Interviewer: The target is a ParB/RepB/Spo0J family partition protein from Actinoplanes, and the binder is an antibody Fv.

Target sequence: MSEPVEIRLDRLLFPRPVPAGCDWAVIGLWVTHQRKTSSPVDPPIVVRPEGDYYRIVDGRHRTIAGHLAGRDAIAAIVEPNDE

Starting design: VH: DVQLQESGPSLVKPSQTLSLTCSVTGDSISRSDWSWIRKFPGNRLEYMGYVSSSGSTQYNPSLKSRISITRDTSKNQYYLDLNSVTTEDTATYYCANDPYGYWGQGTLVTVSA VL: DIVLTQSPATLSVTPGNSVSLSCRASQSVFFFLHWYQQKSHESPRLLIKFAKQLLSGIPSRFSGSGSGTDFTLSINSVETEDFGMYFCQQEINDQLTFGGGTKLEIK

Predicted complex (target, then binder):
């Protein structure tokens, strides 16, 4: 894989439906962590390119928490699309 | 550079099936969600449904008995079929790449005897 | 079903003044609330994603605020090109719905 990159939150597509399957206690822990530091999220989320956007493969909780913590972007590993 | 273009009839008679095509350029429809949305006279917008990257569909429950959204990835097109139309289906129909992105210019379809 | 209620239905403003448009959801949509502008004879244009995130290319006089059930679109120093319809839209549980719209018109 590649090095993490910062991806704008408004370029991320959530798996549908939202917010189904979310654990709000886990999200709360990530909000606390993300408010405490400006460091890139670790581990980075995993995404795949989809047009001008990126589809979240892994990292729904970290991404929701990033929104709630007021971040503009999140660290992500970009996986290639299946061929 | 994604562009969407609606095409199809502008006039459909009651009880017939309204059929529209969305032609997409600049990206493959095999990825992402591809939607149909309509705007009624009086500026009310209604989300009709979408076809996903896997080819699965989700429909507005109010339309579920009458709507079909399909796609042809070899032509990079996706389609709307709305059965048993009435004058209340008169609207401007848009194809769109999900609410995050790109919309077609819209096509007015009038349902009239 | 989640109902989005926009108010006011019509807002008359003199260019140069600032306005706020309200969108209220019948149940929480968290931050999954988006704002669109639609001018006459044009397609809707996405302005703001996720309640607060201004899309690239959208003038900075536009801003969004709110979460849960109460959301606001603000336009600082309205310009003549801003007149038209504004819609909020939510996407919770694949039940995507639009608000009824606010018409922004010249006073």
């Amino acid at each position: 894989m590649s090095e993490p990159v910062e991806i704008r939150l408004d370029r991320l597509l959530f798996p549908r439906p939202v917010p189904a399957g979310c654990d709000w206690a886990v999200i709360g822990l990530w909000v606390t962590h993300q408010r405490k530091t400006s460091s890139p999220v670790d581990p980075p989320i995993v995404v795949r390119p989809e047009g001008d956007y990126y589809r979240i493969v892994d990292g729904r909780h970290r991404t929701i928490a990033g929104h709630l913590a007021g971040r503009d972007a999140i660290a992500a590993i970009v996986e290639p699309n299946d061929e | 550079d994604v562009q969407l273009q609606e095409s199809g009839p502008s006039l459909v008679k009651p009880s017939q099936t309204l059929s529209l095509t969305c032609s997409v350029t600049g990206d493959s429809i095999s990825r992402s969600d591809w939607s149909w949305i309509r705007k009624f006279p009086g500026n009310r917008l209604e989300y009709m449904g979408y076809v996903s990257s896997s080819g699965s569909t989700q429909y507005n429950p109010s339309l579920k008995s009458r709507i079909s959204i399909t796609r042809d990835t070899s032509k990079n097109q996706y389609y709307l079929d709305l059965n048993s139309v009435t004058t209340e289906d008169t609207a401007t129909y848009y194809c769109a790449n999900d609410p995050y992105g790109y919309w077609g210019q819209g096509t007015l379809v009038t349902v009239s005897a | 079903d989640i109902v989005l209620t926009q108010s006011p239905a019509t807002l008359s403003v003199t260019p140069g003044n600032s306005v706020s448009l309200s969108c209220r959801a019948s149940q929480s949509v968290f931050f999954f609330l988006h704002w669109y502008q639609q001018k006459s004879h044009e397609s809707p244009r996405l302005l703001i994603k996720f309640a607060k995130q201004l899309l690239s290319g959208i003038p900075s006089r536009f801003s969004g605020s709110g979460s849960g059930t109460d959301f606001t679109l603000s336009i600082n120093s309205v310009e003549t090109e801003d007149f038209g319809m504004y819609f909020c839209q939510q996407e919770i549980n694949d039940q995507l719905t639009f608000g009824g719209g606010t018409k922004l018109e010249i006073k």

How does the design sit?

Designer: Numbering runs sequentially along each chain, and residues without a VH or VL label are the target's. VH Asp33, VH Asp98 and VL Glu91 form salt bridges with Arg16. VL Phe31, Phe32 and Phe50 gather around the target's Phe14, while VH Tyr100 lies against Leu13 and Tyr53. All structures and binding effects here come from computation rather than measurement.

Interviewer: For the first trial, tell me if VH Tyr50Leu + VL Phe32Val compromises binding.

Designer: Yes, predicted binding is severely compromised. VH Tyr50 rests against Arg16, and VL Phe32 against Phe14, Val18 and Ile64. With both rings replaced, the model finds no reliable placement for the antibody. Either loss could be responsible.

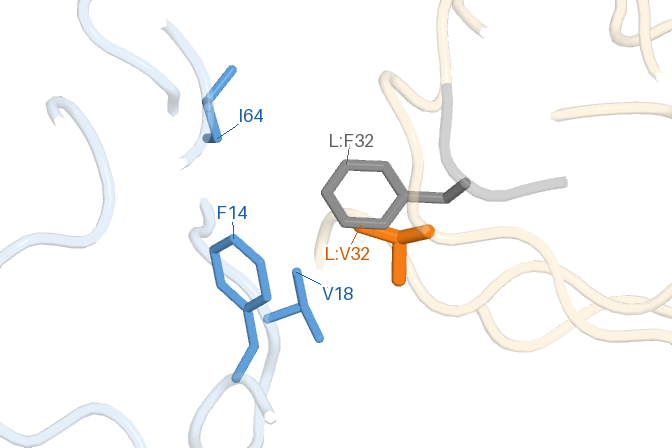
VL Phe32Val near Phe14, Val18 and Ile64, with the old side chain gray, the new one orange and target residues blue. The close-ups each come from a single predicted structure, whose polar contacts are dashed; only those that persist from model to model count as bonds in the text.

Interviewer: With VH Pro99Gln + VL Leu55Met, would you call the result a stronger or weaker binder?

Designer: Much stronger, by prediction, and it becomes the parent sequence. Proline only grazes Arg16. Glutamine packs against it and hydrogen-bonds to Arg55 and the Phe14 backbone, although the VH Asp33 bridge to Arg16 goes. VL position 55 stays peripheral, so the amide is the likelier contributor, but the two substitutions aren't separated.

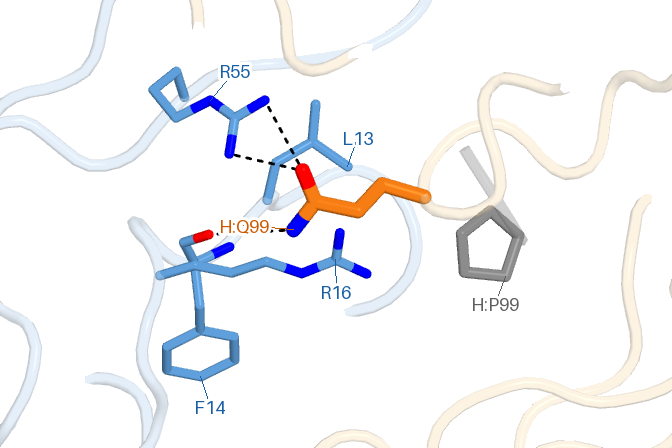
VH Pro99Gln beside the target's Phe14, Arg16 and Arg55.

Interviewer: State whether VL Gln53Tyr is favourable or unfavourable for binding.

Designer: Favourable in the model, so it joins the parent sequence. Glutamine hydrogen-bonds to His67 and the Asp10 backbone. Tyrosine gives up those bonds but lies against both residues and bonds to the Arg71 backbone. Its broad ring probably covers this patch better.

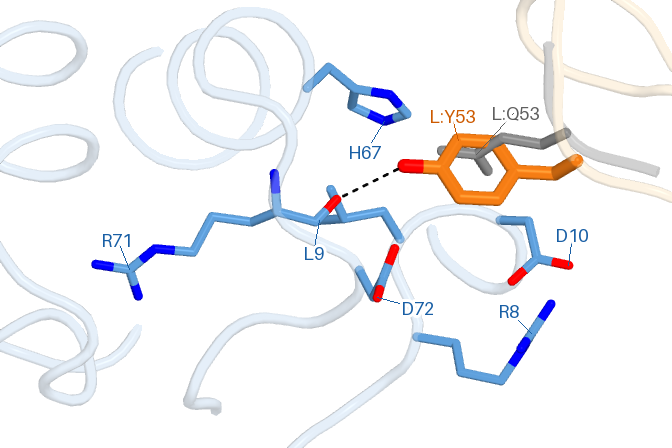
VL Gln53Tyr with the target's Asp10, His67 and Arg71.

Interviewer: Sort VL Phe31Ser into one of three bins: stronger binder, weaker binder, or no change.

Designer: Weaker binder, by a wide predicted margin. Phenylalanine spans Phe14, Ile64, His67 and Leu68, whereas serine reaches only His67. A small polar group likely leaves this largely hydrophobic surface poorly covered.

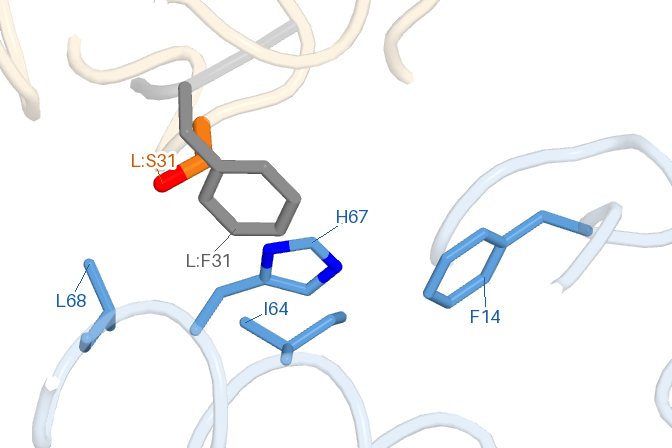
VL Phe31Ser against the target's Phe14, Ile64, His67 and Leu68.

Interviewer: Does VH Gln99Glu + VL Asp94Glu improve complementarity at the interface?

Designer: No, modelled binding worsens sharply. VH Glu99 gains salt bridges with Arg16 and Arg55, but it cannot donate glutamine's hydrogen bond to the Phe14 backbone, and it sits near the like-charged Glu50. Those costs may outweigh the bridges. VL Glu94 keeps the contact with Pro17, though it could share the blame.

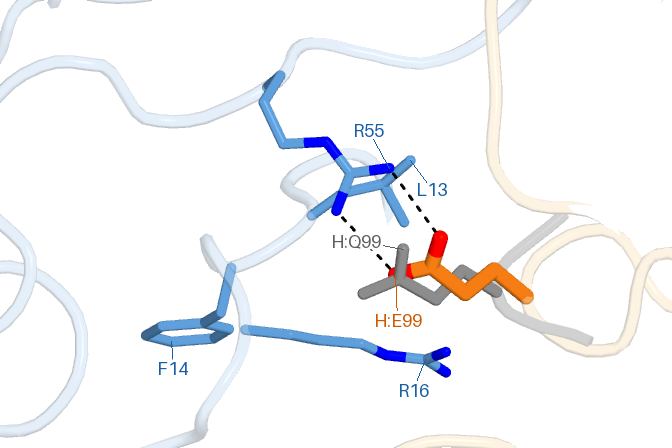
VH Gln99Glu among the target's Phe14, Arg16 and Arg55.

Interviewer: Tell me what VH Arg31Ala + VL Glu91Thr does to affinity.

Designer: It lowers predicted affinity greatly. VH Arg31 has only glancing contacts to lose, but threonine gives up VL Glu91's salt bridge with Arg16 and its packing on Val18. VH Gln99 also loses its hydrogen bonds. I suspect the missing acid, without being able to isolate it.

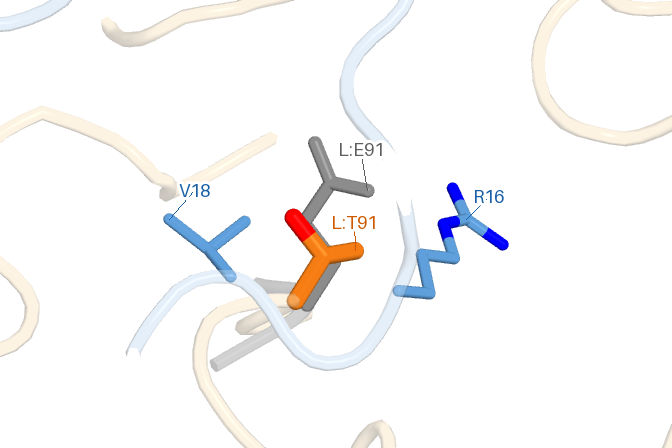
VL Glu91Thr near the target's Arg16 and Val18.

Interviewer: Does VH Tyr100Arg + VL Asp94Glu compromise binding?

Designer: No, predicted binding is about the same, and the parent sequence stays. Arginine keeps tyrosine's packing on Leu13, Glu50 and Tyr53, without its hydrogen bonds to the latter two. VL Glu94 slips back from Pro17, while VH Asp33 gains a bridge to Arg55. Gains and losses may cancel.

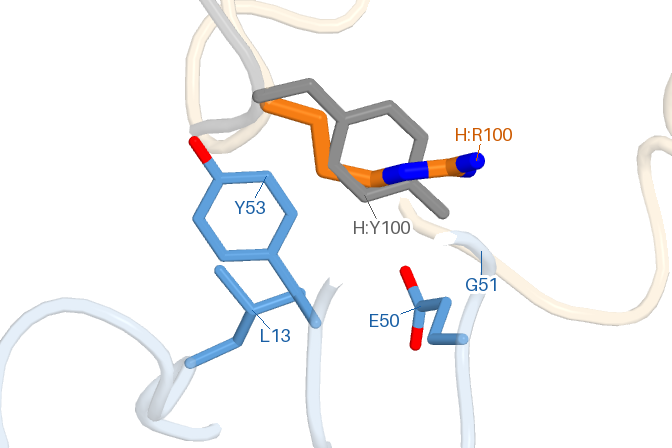
VH Tyr100Arg beside the target's Leu13, Glu50 and Tyr53.

Interviewer: Would VH Asp98Glu + VH Gln99Arg give a stronger or weaker binder?

Designer: Weaker, the model says. VH Glu98 retains the bridge to Arg16. VH Arg99 still bonds to the Phe14 backbone, but loses Arg55 and puts positive charge beside Arg16, whose bridge to VL Glu91 disappears. Repulsion is a plausible cause, though the longer acid may also matter.

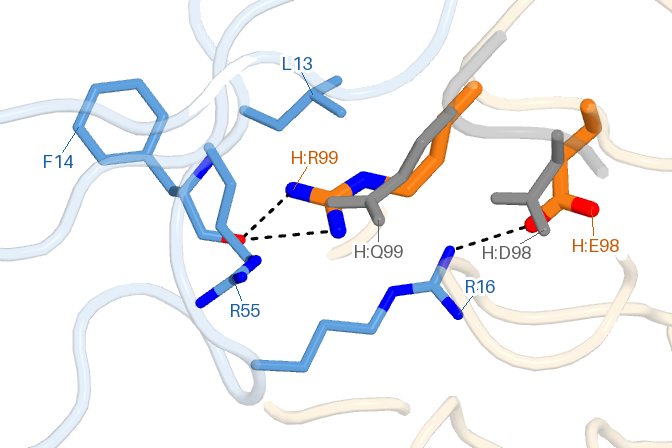
VH Asp98Glu + VH Gln99Arg with the target's Phe14, Arg16 and Arg55.

Interviewer: Is VL Phe32Tyr favourable or unfavourable?

Designer: Unfavourable, as computed. Both rings pack against Phe14 and Val18, so the local contacts don't explain it. The added hydroxyl finds no hydrogen bond with the target and may be awkward to bury. Farther away, VH Ser32 and VH Tyr102 lose contacts.

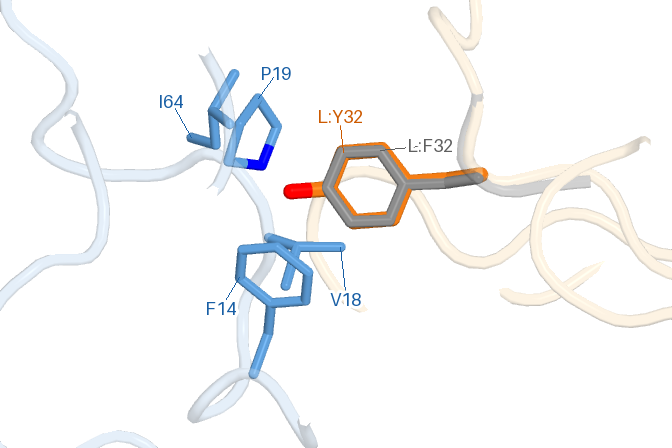
VL Phe32Tyr near the target's Phe14 and Val18.

Interviewer: Which bin takes VH Gln99Trp + VL Tyr53Trp: stronger, weaker, or no change?

Designer: Weaker, and heavily so in the prediction. VH Trp99 trades glutamine's contacts with Phe14, Arg16 and Arg55 for packing on Leu13. VL Trp53 leaves His67 and the Arg71 backbone, lying instead along Arg8, Leu9, Asp10 and Asp72. Either bulky ring could be the poor fit.

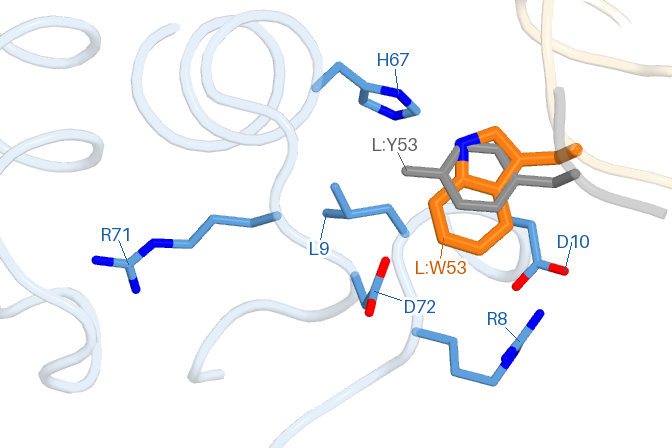
VL Tyr53Trp with the target's Arg8, Leu9, Asp10, His67, Arg71 and Asp72.

Interviewer: Does VH Arg31Leu + VL Phe50Asp improve complementarity?

Designer: No, expected binding is far worse. VH position 31 remains marginal. VL Phe50 covers Asp10, Phe14 and His67, while aspartate keeps only a hydrogen bond from its backbone to His67. Lost packing and an acid near Asp10 could both hurt, although this pairing can't establish that.

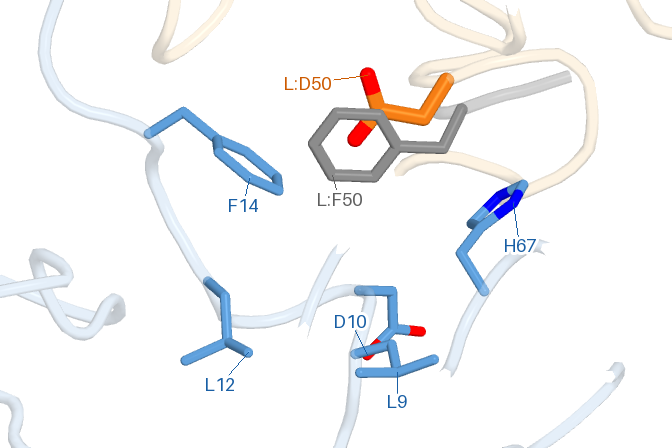
VL Phe50Asp near the target's Asp10, Phe14 and His67.

Interviewer: What does VH Tyr100Arg alone do to affinity?

Designer: It raises predicted affinity and enters the parent sequence. Arginine again packs on Leu13, Glu50 and Tyr53 without tyrosine's hydrogen bonds. Its charge may suit Glu50, but no salt bridge appears, so the explanation is uncertain. Elsewhere, VH Tyr47 gains a bond to Arg16 and VH Arg31 settles against Asn81. The comparison suggests that VL Asp94Glu offsets this benefit in the earlier pair.

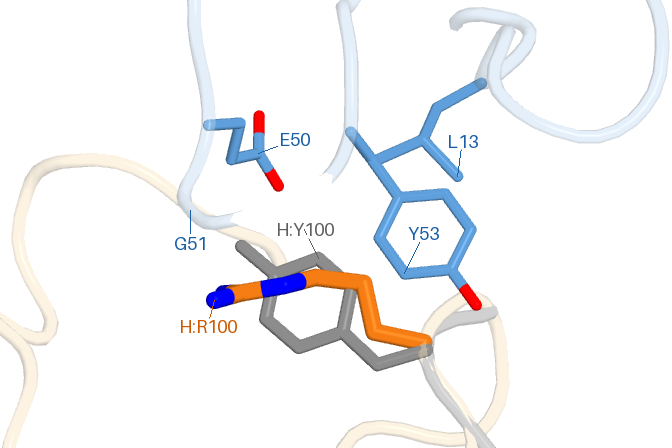
VH Tyr100Arg with the target's Leu13, Glu50, Gly51 and Tyr53.

Interviewer: Tell me if VL Tyr53Asn compromises binding.

Designer: Yes, modelled binding weakens. Asparagine still touches Asp10 but no longer His67. Both amides tried here trail tyrosine, which suggests that the patch prefers a ring lying across both residues.

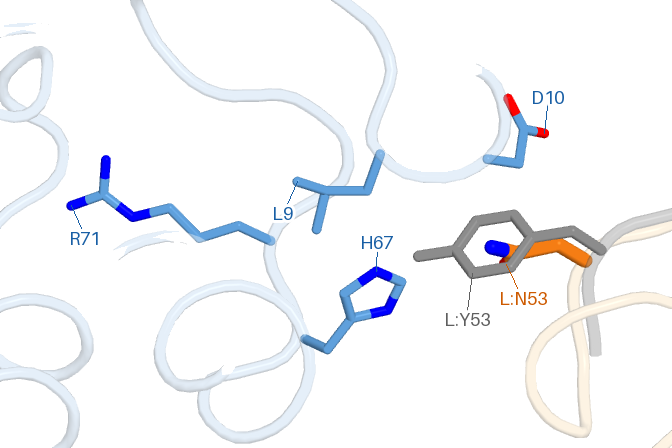
VL Tyr53Asn beside the target's Asp10 and His67.

Interviewer: Is the binder stronger or weaker with VL Leu54Ile?

Designer: Neither; the prediction is comparable to before, and the parent sequence keeps leucine. In this pose neither side chain holds a lasting contact with the target, so swapping similar hydrophobic residues presumably matters little.

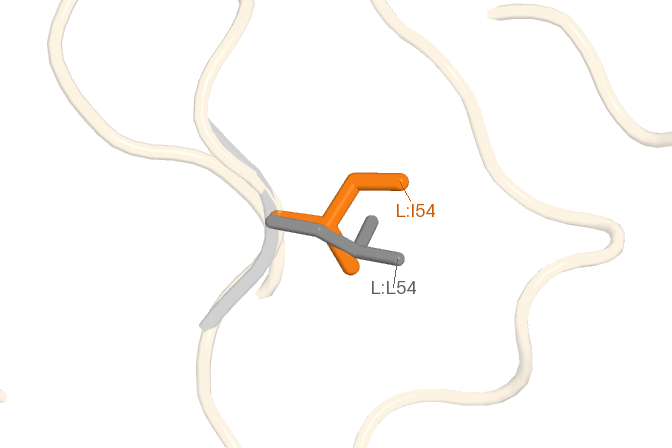
VL Leu54Ile, with no target residue close enough to be drawn.

Interviewer: State whether VL Phe30Ala is favourable or unfavourable.

Designer: Unfavourable, according to the model. Phenylalanine rests on Pro19, a natural partner for an aromatic face, and alanine falls short of it. VL Asn93 also stops packing on Ala20, so the ring may help hold this target loop.

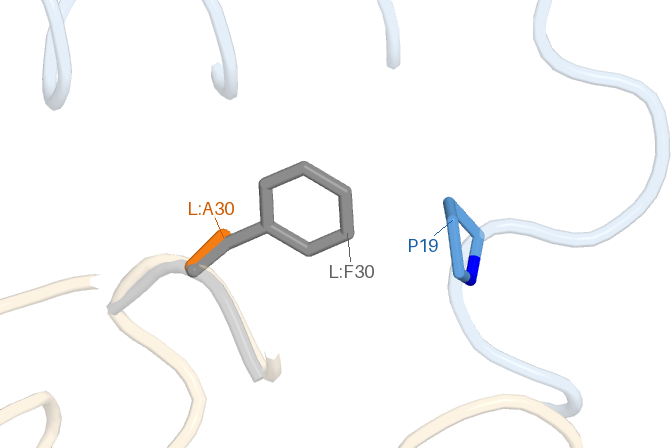
VL Phe30Ala next to the target's Pro19.

Interviewer: Sort VL Phe50Ala: stronger binder, weaker binder, or no change.

Designer: Weaker binder, by prediction. Alanine loses Asp10 and Phe14 and only brushes His67, while contacts with Pro19 and Ala20 also fade. No charge is added this time, so the ring's packing itself appears to matter.

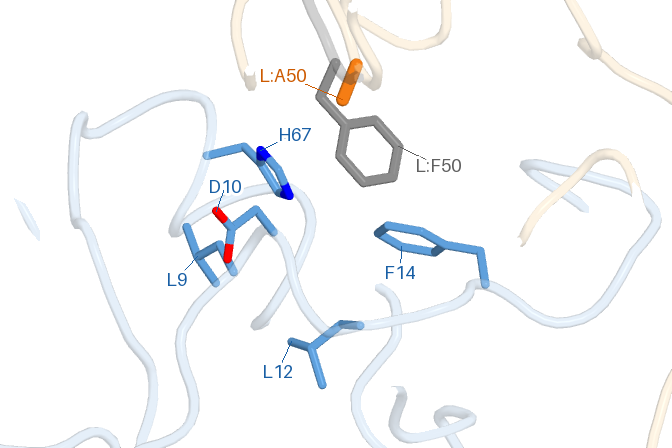
VL Phe50Ala with the target's Asp10, Phe14 and His67.

Interviewer: Which design comes out best overall?

Designer: The one carrying VH Pro99Gln + VH Tyr100Arg + VL Gln53Tyr + VL Leu55Met. It is predicted to bind far better than the start, with a confidently modelled interface.

Final design: VH: DVQLQESGPSLVKPSQTLSLTCSVTGDSISRSDWSWIRKFPGNRLEYMGYVSSSGSTQYNPSLKSRISITRDTSKNQYYLDLNSVTTEDTATYYCANDQRGYWGQGTLVTVSA VL: DIVLTQSPATLSVTPGNSVSLSCRASQSVFFFLHWYQQKSHESPRLLIKFAKYLMSGIPSRFSGSGSGTDFTLSINSVETEDFGMYFCQQEINDQLTFGGGTKLEIK

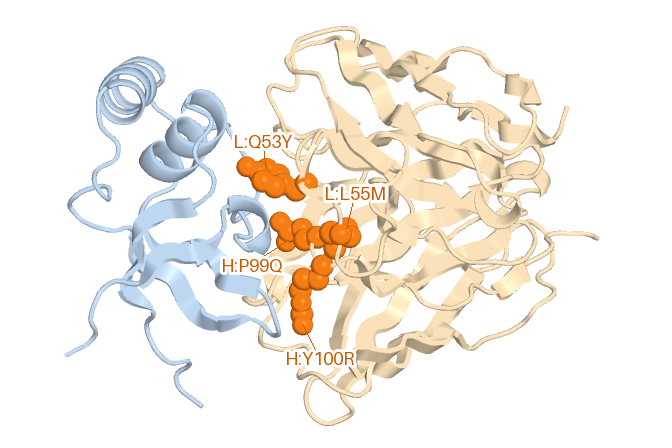
The whole final complex, with the target pale blue, the binder pale orange and side chains that differ from the start as orange spheres.

Interviewer: What does this target want from a binder?

Designer: The predictions favour aromatic cover from VL: phenylalanines at 31, 32 and 50 around the target's Phe14, another at 30 on Pro19, and tyrosine at 53 across Asp10 and His67.

Around Arg16, the best model keeps acids at VH 98 and VL 91 and tyrosines at VH 47 and 50. A neutral amide at VH 99 links the Phe14 backbone with Arg55, though the evidence for it comes from paired substitutions. Arginine is preferred to tyrosine at VH 100, and the short acid seems better at VL 94.

The predictions argue against shrinking the VL rings or adding a hydroxyl at VL 32 and, less certainly, against removing the VL 91 acid or putting charge or a bulky ring at VH 99.